A binder for this site on the LytTr DNA-binding domain protein from Christensenella faced a mixed chemical problem. The target's strands exposed hydrophobic and aromatic side chains, with acidic and basic groups close by. Covering such a surface displaces water, which is generally favorable for nonpolar groups but costly for charges left without a partner.

The target sequence: MKVTLDIDPACPQDEIVIRCAEMNDDLLKIISLANSSQRKVVGSLGRQTFLLEPGSVYYFESVDDRIFVYTEDKVYDCALRLYEIEEKFQGTNFLRVNKSTIINLAKVRALNPILNGKIEVELENGEKQIISRQYAPLLKEKLGLGR

The starting design, a 94-residue minibinder: GDDDGDESPEDKDLKRQFAVKRFTRLAGFAEAEAKRLMKQNDLEKTSAALENAKRYLALVKKAKLTPEEEAELAGKFEDLIARLQAKVDELKAQ

A model of the two together, with the target as the first chain:
């Protein structure tokens, strides 16, 4: 990968220009990091790259070390690891809730305690997720239900 | 508590049920999109829908569903793939 710097005091705003024959995971990761101040979620579907509004995302899930982004009607590939997503979206509604899942708290419709100190959450699209015992107190705190 | 990090049989059963609901929903959206694409001549969108259906089929096979649940959901995505592939082939031949 060739990196070129053009430092110009007259530059009106910082920019990154990516020139490539095909998009790849490394370039998607660079795009994701560069967009942190804009709070977009970068996903891909086939050859297309999408800049998703955070409010449209229901959850991220790790399946066999690959990260997927779930919206109302589509699933996108994500180049970021779960810990990178946590860092990029620190202080937002995105919360890690088990080893493989980050949910959007703004999409939680209902909570149902289940066995062994775990919580079943229902999302606004009707899907459900298990909050592990380790994360249940933090979830309750973030939702204003904790002591 | 010694088992908080381990996935219980109850947890596996819930995850299975949630996955069935997830893929049933996604199959519904994919079917609606496929029906629209069949009435159009949009190679790019049809190709993307085809790749998406293949991804869903792969994820269904990894979701540890019952054989009956997997066969039903995989059948839906296989049917979508077949129809979308035929449409892609038609559009490329033009």
């Amino acid at each position: 990968m060739k990196v070129t710097l053009d430092i110009d005091p007259a530059c009106p705003q910082d920019e990154i220009v990516i020139r490539c024959a095909e998009m790849n995971d490394d370039l998607l990761k660079i795009i994701s990091l560069a967009n942190s101040s804009q709070r977009k979620v970068v996903g891909s579907l086939g050859r297309q790259t999408f800049l998703l509004e955070p409010g449209s995302v229901y959850y991220f899930e790790s399946v066999d070390d690959r990260i997927f982004v779930y919206t109302e009607d589509k699933v996108y590939d994500c180049a970021l690891r779960l810990y990178e997503i946590e860092e990029k979206f620190q202080g937002t509604n995105f919360l890690r809730v088990n080893k493989s899942t980050i949910i959007n708290l703004a999409k939680v419709r209902a909570l149902n305690p289940i066995l062994n100190g775990k919580i079943e959450v229902e999302l606004e699209n009707g899907e459900k997720q298990i909050i592990s015992r380790q994360y249940a107190p933090l979830l309750k705190e973030k939702l204003g239900l904790g002591r | 508590g010694d088992d908080d990090g381990d996935e219980s049989p109850e947890d596996k059963d819930l995850k299975r049920q949630f996955a069935v609901k997830r893929f049933t929903r996604l199959a519904g959206f994919a079917e609606a999109e496929a029906k629209r694409l069949m009435k159009q001549n949009d190679l790019e969108k049809t190709s993307a829908a085809l790749e998406n259906a293949k991804r869903y089929l792969a994820l269904v096979k990894k979701a540890k569903l019952t054989p009956e649940e997997e066969a039903e959901l995989a059948g839906k995505f296989e049917d979508l793939i077949a129809r979308l592939q035929a449409k892609v082939d038609e559009l490329k031949a033009q």

The binder met the target with its first two helices, and every mutation was made in the binder, beginning with this design as the current lead. All structures and effects on binding were inferred from computer predictions, and none was measured.

## Mutant 1: Asp11Glu and Glu44Ala

Asp11, in helix 1, formed a salt bridge with target Lys118, while Glu44, in helix 2, hydrogen-bonded to target Gln48. When Asp11Glu and Glu44Ala were made together, predicted affinity climbed, and this mutant became the current lead.

The longer Glu11 kept the salt bridge and also reached target Ile130, and Ala44 bonded to target Gln48 through its backbone. Binder Arg25, however, lost its links to target Glu72 and Glu127. Either the added reach or the removal of an unneeded charge may have helped, but the pairing prevented crediting either.

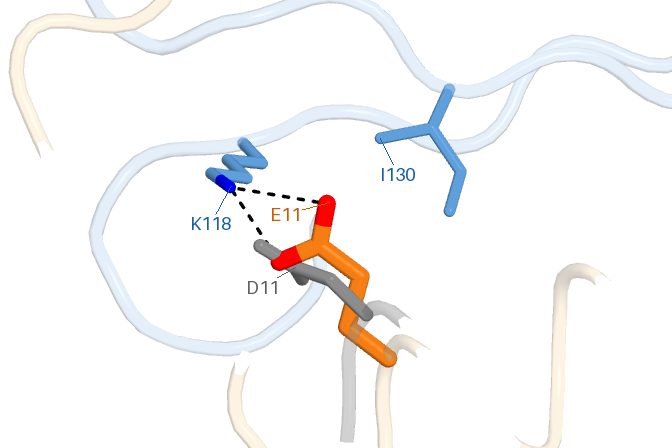
Asp11Glu beside target Lys118 and Ile130, with the old side chain gray, the new one orange and target residues blue. These views use one predicted model apiece and draw its polar contacts as dashes; the text goes by what most predictions agree on, which may be fewer bonds.

## Mutant 2: Leu14Lys and Ala58Phe

Leu14, in helix 1, only grazed target Ile114, Glu120 and Ile130, and Ala58, in helix 2, had no consistent partner. For the binder carrying Leu14Lys and Ala58Phe, predicted association was favored over the current lead, so both mutations were kept.

Lys14 formed a salt bridge with target Glu120, and Phe58 lay against target Arg66 and Phe68, although binder Lys21 let go of target Gly126. The charge pair and the added aromatic surface were both plausible sources of the gain.

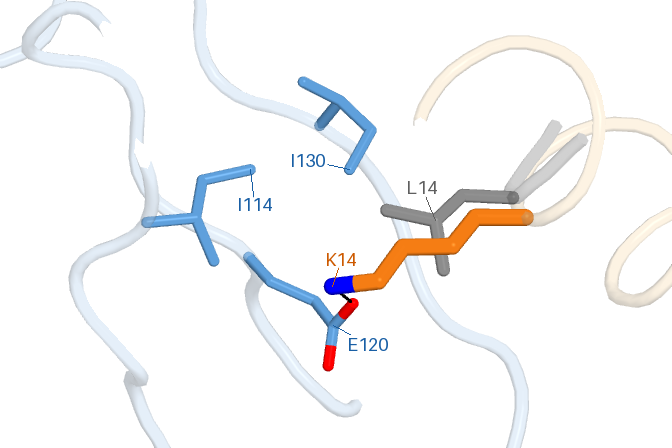
Leu14Lys with target Ile114, Glu120 and Ile130.

## Mutant 3: Asp3Asn and Leu26Met

Asp3, in the N-terminal loop, brushed target Asn98, and Leu26, in helix 1, rested against target Asp73. The binder bearing Asp3Asn and Leu26Met was predicted to stick about as well as the current lead, which stayed in place.

Asn3 made no lasting contact, and Met26 met the same aspartate as leucine had. Exchanging similarly sized nonpolar side chains probably changed little that mattered.

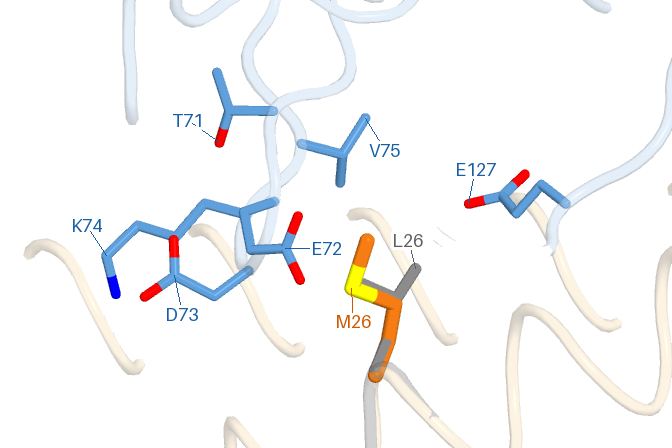
Leu26Met with the target stretch from Thr71 to Val75 and target Glu127.

## Mutant 4: Arg22Tyr

Arg22, in helix 1, hydrogen-bonded to target Tyr59, lay against target Tyr70 and formed a salt bridge with target Glu127. The Arg22Tyr variant lost a great deal of predicted affinity and was set aside.

Tyr22 touched target Tyr70 and Val75 and bonded to the backbone of target Thr71, but both original polar links disappeared. Binder Phe18 also shifted away from target Glu120 and Lys128. A neutral ring apparently could not replace arginine's charged, hydrogen-bonding tip, even while making contacts of its own.

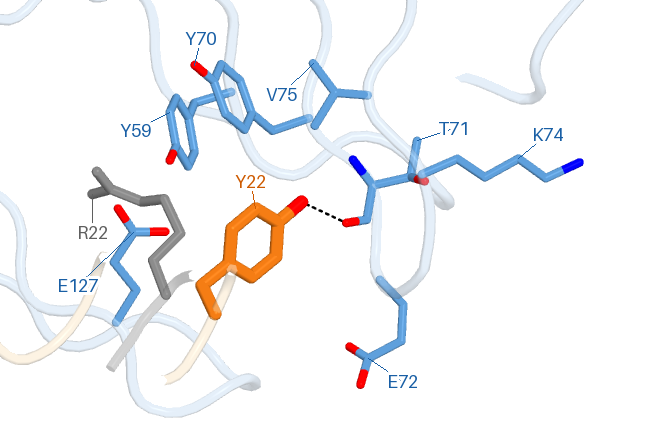
Arg22Tyr among target residues including Tyr59, Tyr70, Thr71, Val75 and Glu127.

## Mutant 5: Asp4Glu and Phe29Leu

Asp4, in the N-terminal loop, had no regular partner, while Phe29, in helix 1, leaned on target Asp73. Within the binder, the Asp4Glu and Phe29Leu changes did not appreciably alter predicted affinity, and neither was kept.

Glu4 reached target Lys99, and Leu29 maintained the contact with target Asp73, which suggested that this contact did not require an aromatic ring.

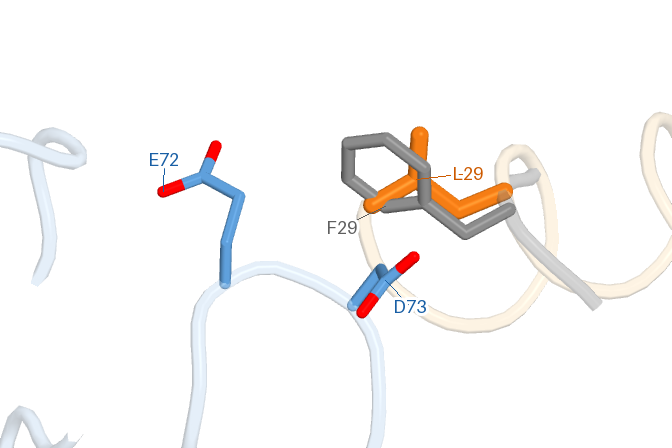
Phe29Leu beside target Glu72 and Asp73.

## Mutant 6: Arg25Lys and Lys62Asn

In the current lead, Arg25 of helix 1 bonded to the backbone of target Glu72, touched target Asn125 and paired with target Glu127. Lys62, in helix 2, touched target Val63 and formed a salt bridge with target Asp64. Given Arg25Lys and Lys62Asn, the mutant was expected to fall far short of the current lead in binding, and it was dropped.

Lys25 was left with a hydrogen bond to the backbone of target Asn125, and Asn62 with the contact to target Val63. Lysine retains arginine's charge but lacks its broad array of hydrogen-bond donors, while asparagine is short and neutral. The lost salt bridges probably contributed, though the share of each mutation was unknown.

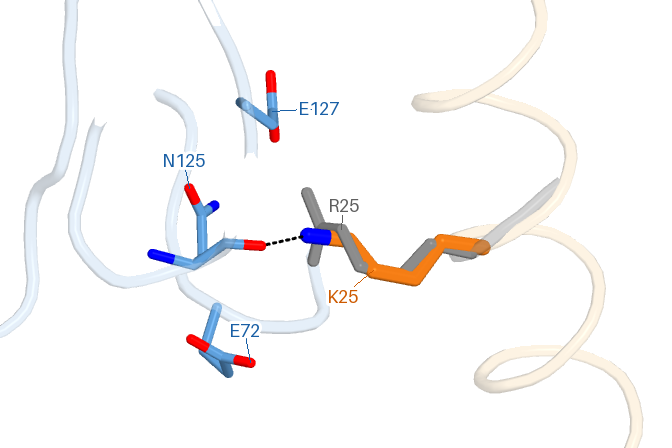
Arg25Lys with target Glu72, Asn125 and Glu127.

## Mutant 7: Arg22Asn

Arg22Asn put a small amide in place of the helix 1 arginine that engaged target Tyr59, Tyr70 and Glu127. With this mutation, predicted affinity fell, and the current lead was retained.

Asn22 hydrogen-bonded to target Glu127 but reached neither tyrosine and could form no salt bridge. Keeping some hold on the glutamate may explain why it cost less than Arg22Tyr.

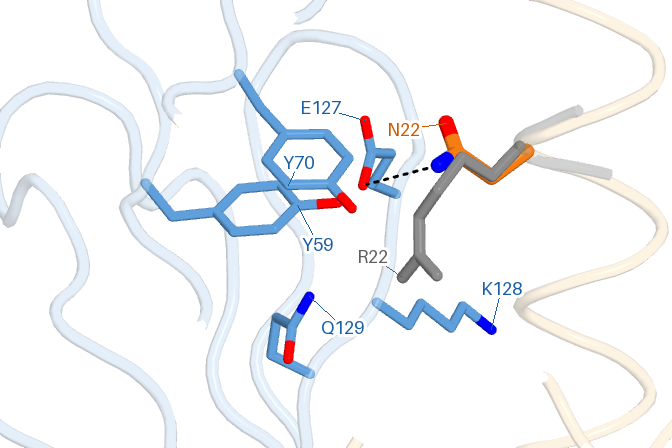
Arg22Asn with target Tyr59, Tyr70, Glu127, Lys128 and Gln129.

## Mutant 8: Arg55Ile

Arg55, in helix 2, formed a salt bridge with target Asp77, lay across target Phe68, Val75 and Tyr76, and sat near target Arg66. For the binder carrying Arg55Ile, modelled association was favored over the current lead, which it replaced.

Ile55 kept the hydrophobic contacts, and binder Tyr56 moved its hydrogen bond from the backbone of target Asp73 to that of target Val75. A branched nonpolar side chain probably suited this patch, and removing the repulsion from target Arg66 may have helped outweigh the lost salt bridge.

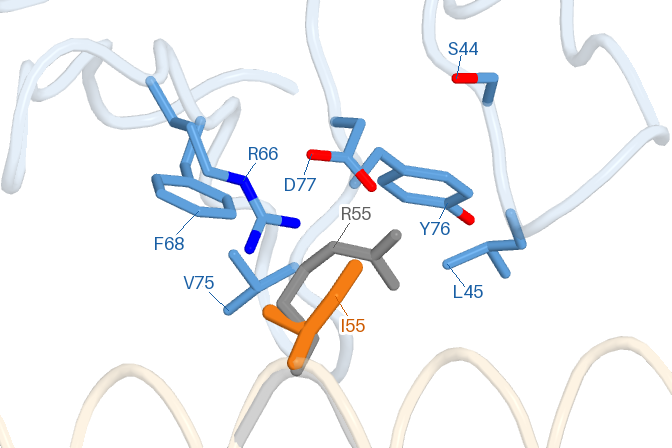
Arg55Ile among target residues including Arg66, Phe68, Val75, Tyr76 and Asp77.

## Mutant 9: Arg22His and Leu59Gln

Arg22 still linked helix 1 to target Tyr59, Tyr70 and Glu127, while Leu59, in helix 2, nestled against target Val63 and Phe68. The binder bearing Arg22His and Leu59Gln was predicted to stick far worse than the current lead and was discarded.

The mutant could not be placed reliably on the target, so no new contacts could be read. Histidine is shorter than arginine and mostly uncharged, and glutamine would bring a polar group to a nonpolar patch. Either or both could have been responsible.

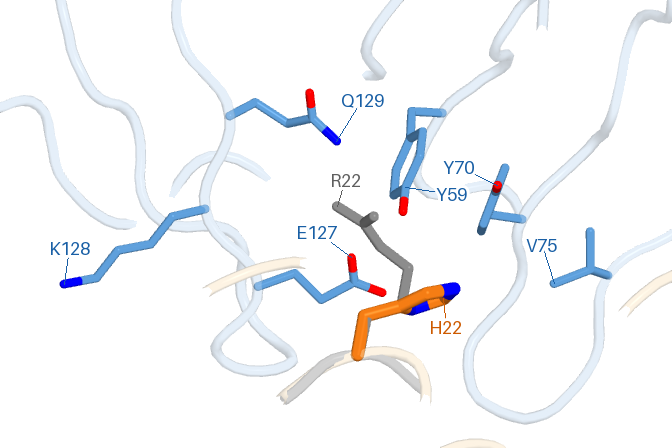
Arg22His, laid onto the earlier design's pose, with target residues including Tyr59, Tyr70 and Glu127.

## Mutant 10: Glu7Asp and Glu11Ser

Glu7, in the N-terminal loop, skimmed target Lys118, the salt-bridge partner of Glu11 in helix 1. The variant with Glu7Asp and Glu11Ser roughly kept its predicted affinity and was not carried forward.

Asp7 had no persistent contact, and Ser11 only brushed the lysine. The salt bridge thus seemed dispensable, perhaps because water could satisfy those charges about as well.

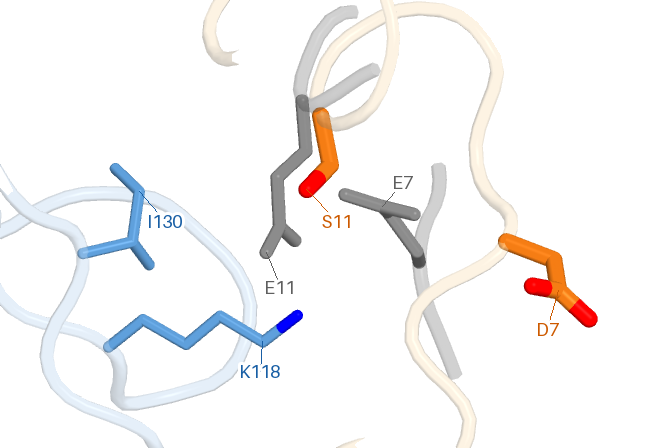
Glu11Ser and Glu7Asp with target Lys118 and Ile130.

## Mutant 11: Asp3Glu and Phe29Leu

Loop residue Asp3 now rested against target Lys99, and Phe29 of helix 1 against target Asp73. Together, the Asp3Glu and Phe29Leu changes left computed affinity essentially unaltered, and the current lead stood.

Glu3 made only glancing contact with the lysine, and Leu29 again met the aspartate. This supported the idea that position 29 accepted either nonpolar side chain.

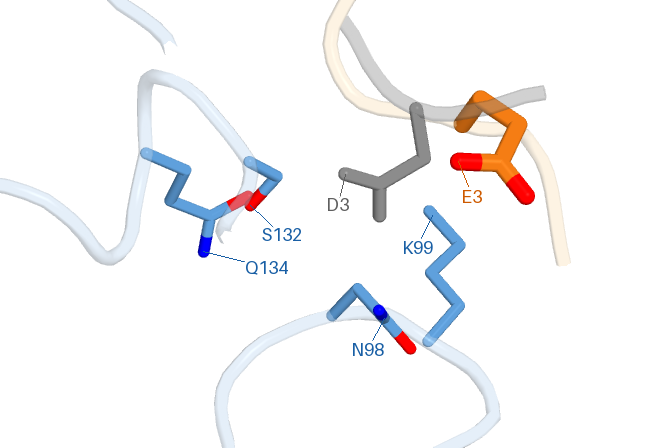
Asp3Glu with target Asn98, Lys99, Ser132 and Gln134.

## Mutant 12: Asn52Glu

Asn52, in helix 2, touched target Leu45 and Lys74 and bonded to the backbone of target Val75. Given Asn52Glu, the mutant was expected to roughly equal the current lead in binding, and it was not adopted.

Glu52 traded that hydrogen bond for a salt bridge with target Lys74. Meanwhile, binder Glu33 lost its bridge to the same lysine, and binder Arg25 its bridge to target Glu127. Gains and losses plausibly cancelled.

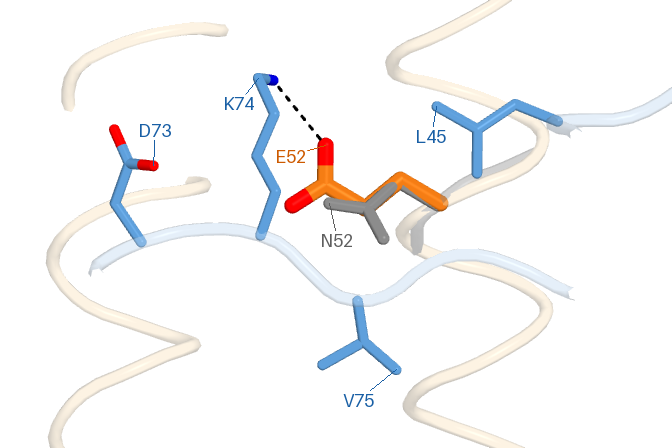
Asn52Glu with target Leu45, Asp73, Lys74 and Val75.

## Mutant 13: Leu26Arg and Tyr56Phe

Leu26, in helix 1, touched target Asp73, while Tyr56, in helix 2, lay on target Val75 and bonded to its backbone. When Leu26Arg and Tyr56Phe were made, predicted affinity was about preserved, leaving the current lead unchanged.

Arg26 paired with target Glu127, bonded to the backbone of target Thr71 and Lys74, and touched target Tyr70, which binder Arg22 released. Phe56 contacted target Lys74 and Val75 but had no hydroxyl to donate a hydrogen bond. The mutations may have offset each other, or each may have mattered little.

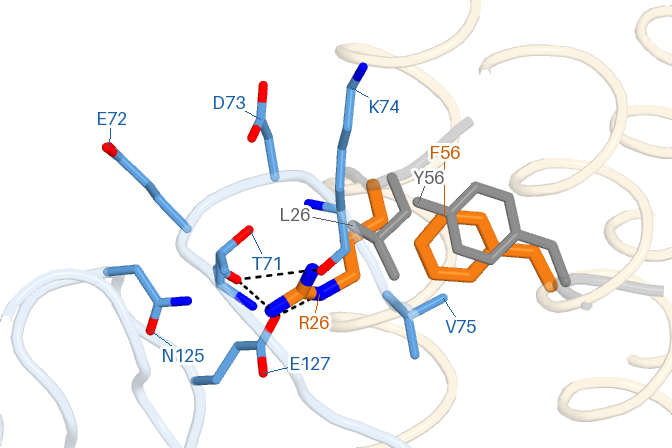
Leu26Arg and Tyr56Phe with target Thr71 through Val75, Asn125 and Glu127.

## Mutant 14: Glu33Arg

Glu33, in helix 1, formed a salt bridge with target Lys74. For the binder carrying Glu33Arg, predicted association was on par with the current lead, and the mutation was not kept.

Arg33 made a salt bridge and a backbone-directed hydrogen bond with target Asp73, but sat close to the like charge of target Lys74. With opposite charges adjacent on the target, either sign could apparently find a partner.

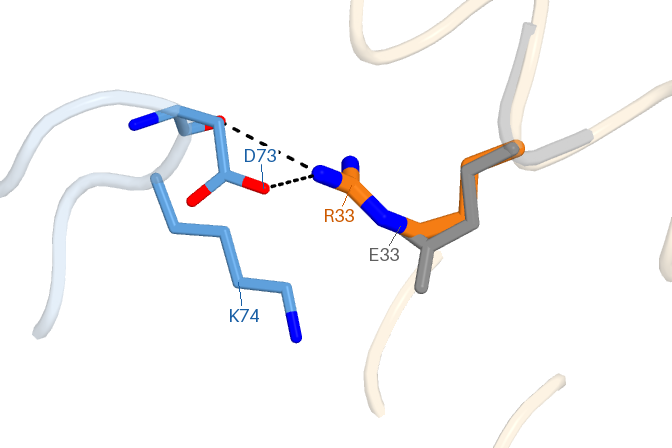
Glu33Arg beside target Asp73 and Lys74.

## Mutant 15: Asp6Glu

Asp6, in the N-terminal loop, made faint contact with target Lys118. The binder bearing Asp6Glu was modelled to stick about as well as the current lead, which was retained.

Glu6 found no stable partner, consistent with this loop contributing little.

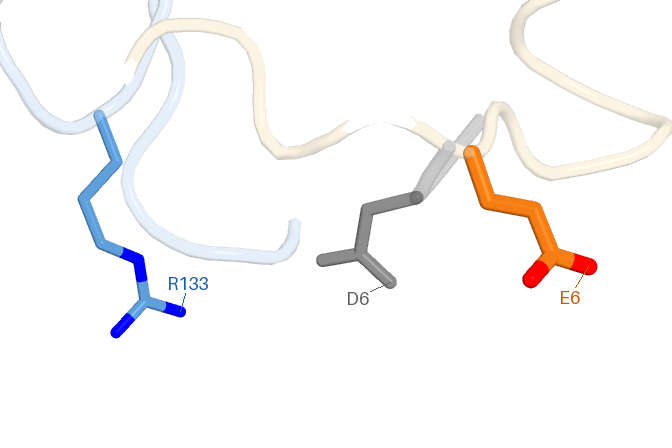
Asp6Glu with target Arg133.

## The overall best design

Mutant 8 ranked highest, with far better predicted binding than the starting design and a confidently modelled interface. It carried Asp11Glu, Leu14Lys, Glu44Ala, Arg55Ile and Ala58Phe.

Its sequence: GDDDGDESPEEKDKKRQFAVKRFTRLAGFAEAEAKRLMKQNDLAKTSAALENAKIYLFLVKKAKLTPEEEAELAGKFEDLIARLQAKVDELKAQ

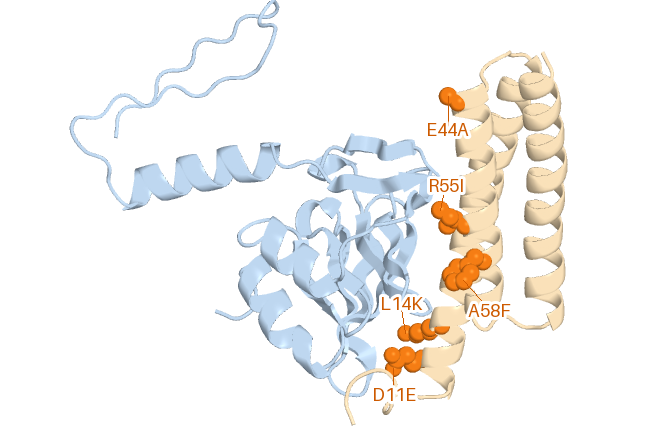
The whole final complex, with the target pale blue, the binder pale orange and side chains that differ from the start as orange spheres.

On binder helix 1, the predictions favored long, positive side chains facing target Glu127. Arg22 had the clearest support, since both single replacements lowered predicted affinity. Arg25, and Lys14 opposite target Glu120, were favored too, though tested only alongside other mutations. Binder Phe18 covered target Glu120, Lys128 and Ile130 but was never varied.

On helix 2, the predictions favored nonpolar side chains over target Val63, Phe68, Val75 and Tyr76. Binder Ile55 was supported directly, whereas Phe58, Leu59 and the Lys62 bridge to target Asp64 rested on paired mutations. The binder's N-terminal loop and positions 11, 26, 29, 33, 52 and 56 tolerated the substitutions tried.

The predictions argued against shortening or neutralizing binder Arg22, and against arginine at position 55, near target Arg66. More tentatively, they disfavored disturbing binder Arg25 and Lys62 or making position 59 polar. Overall, they favored long basic side chains where acidic partners lay within reach and hydrophobic ones across the target's nonpolar patch.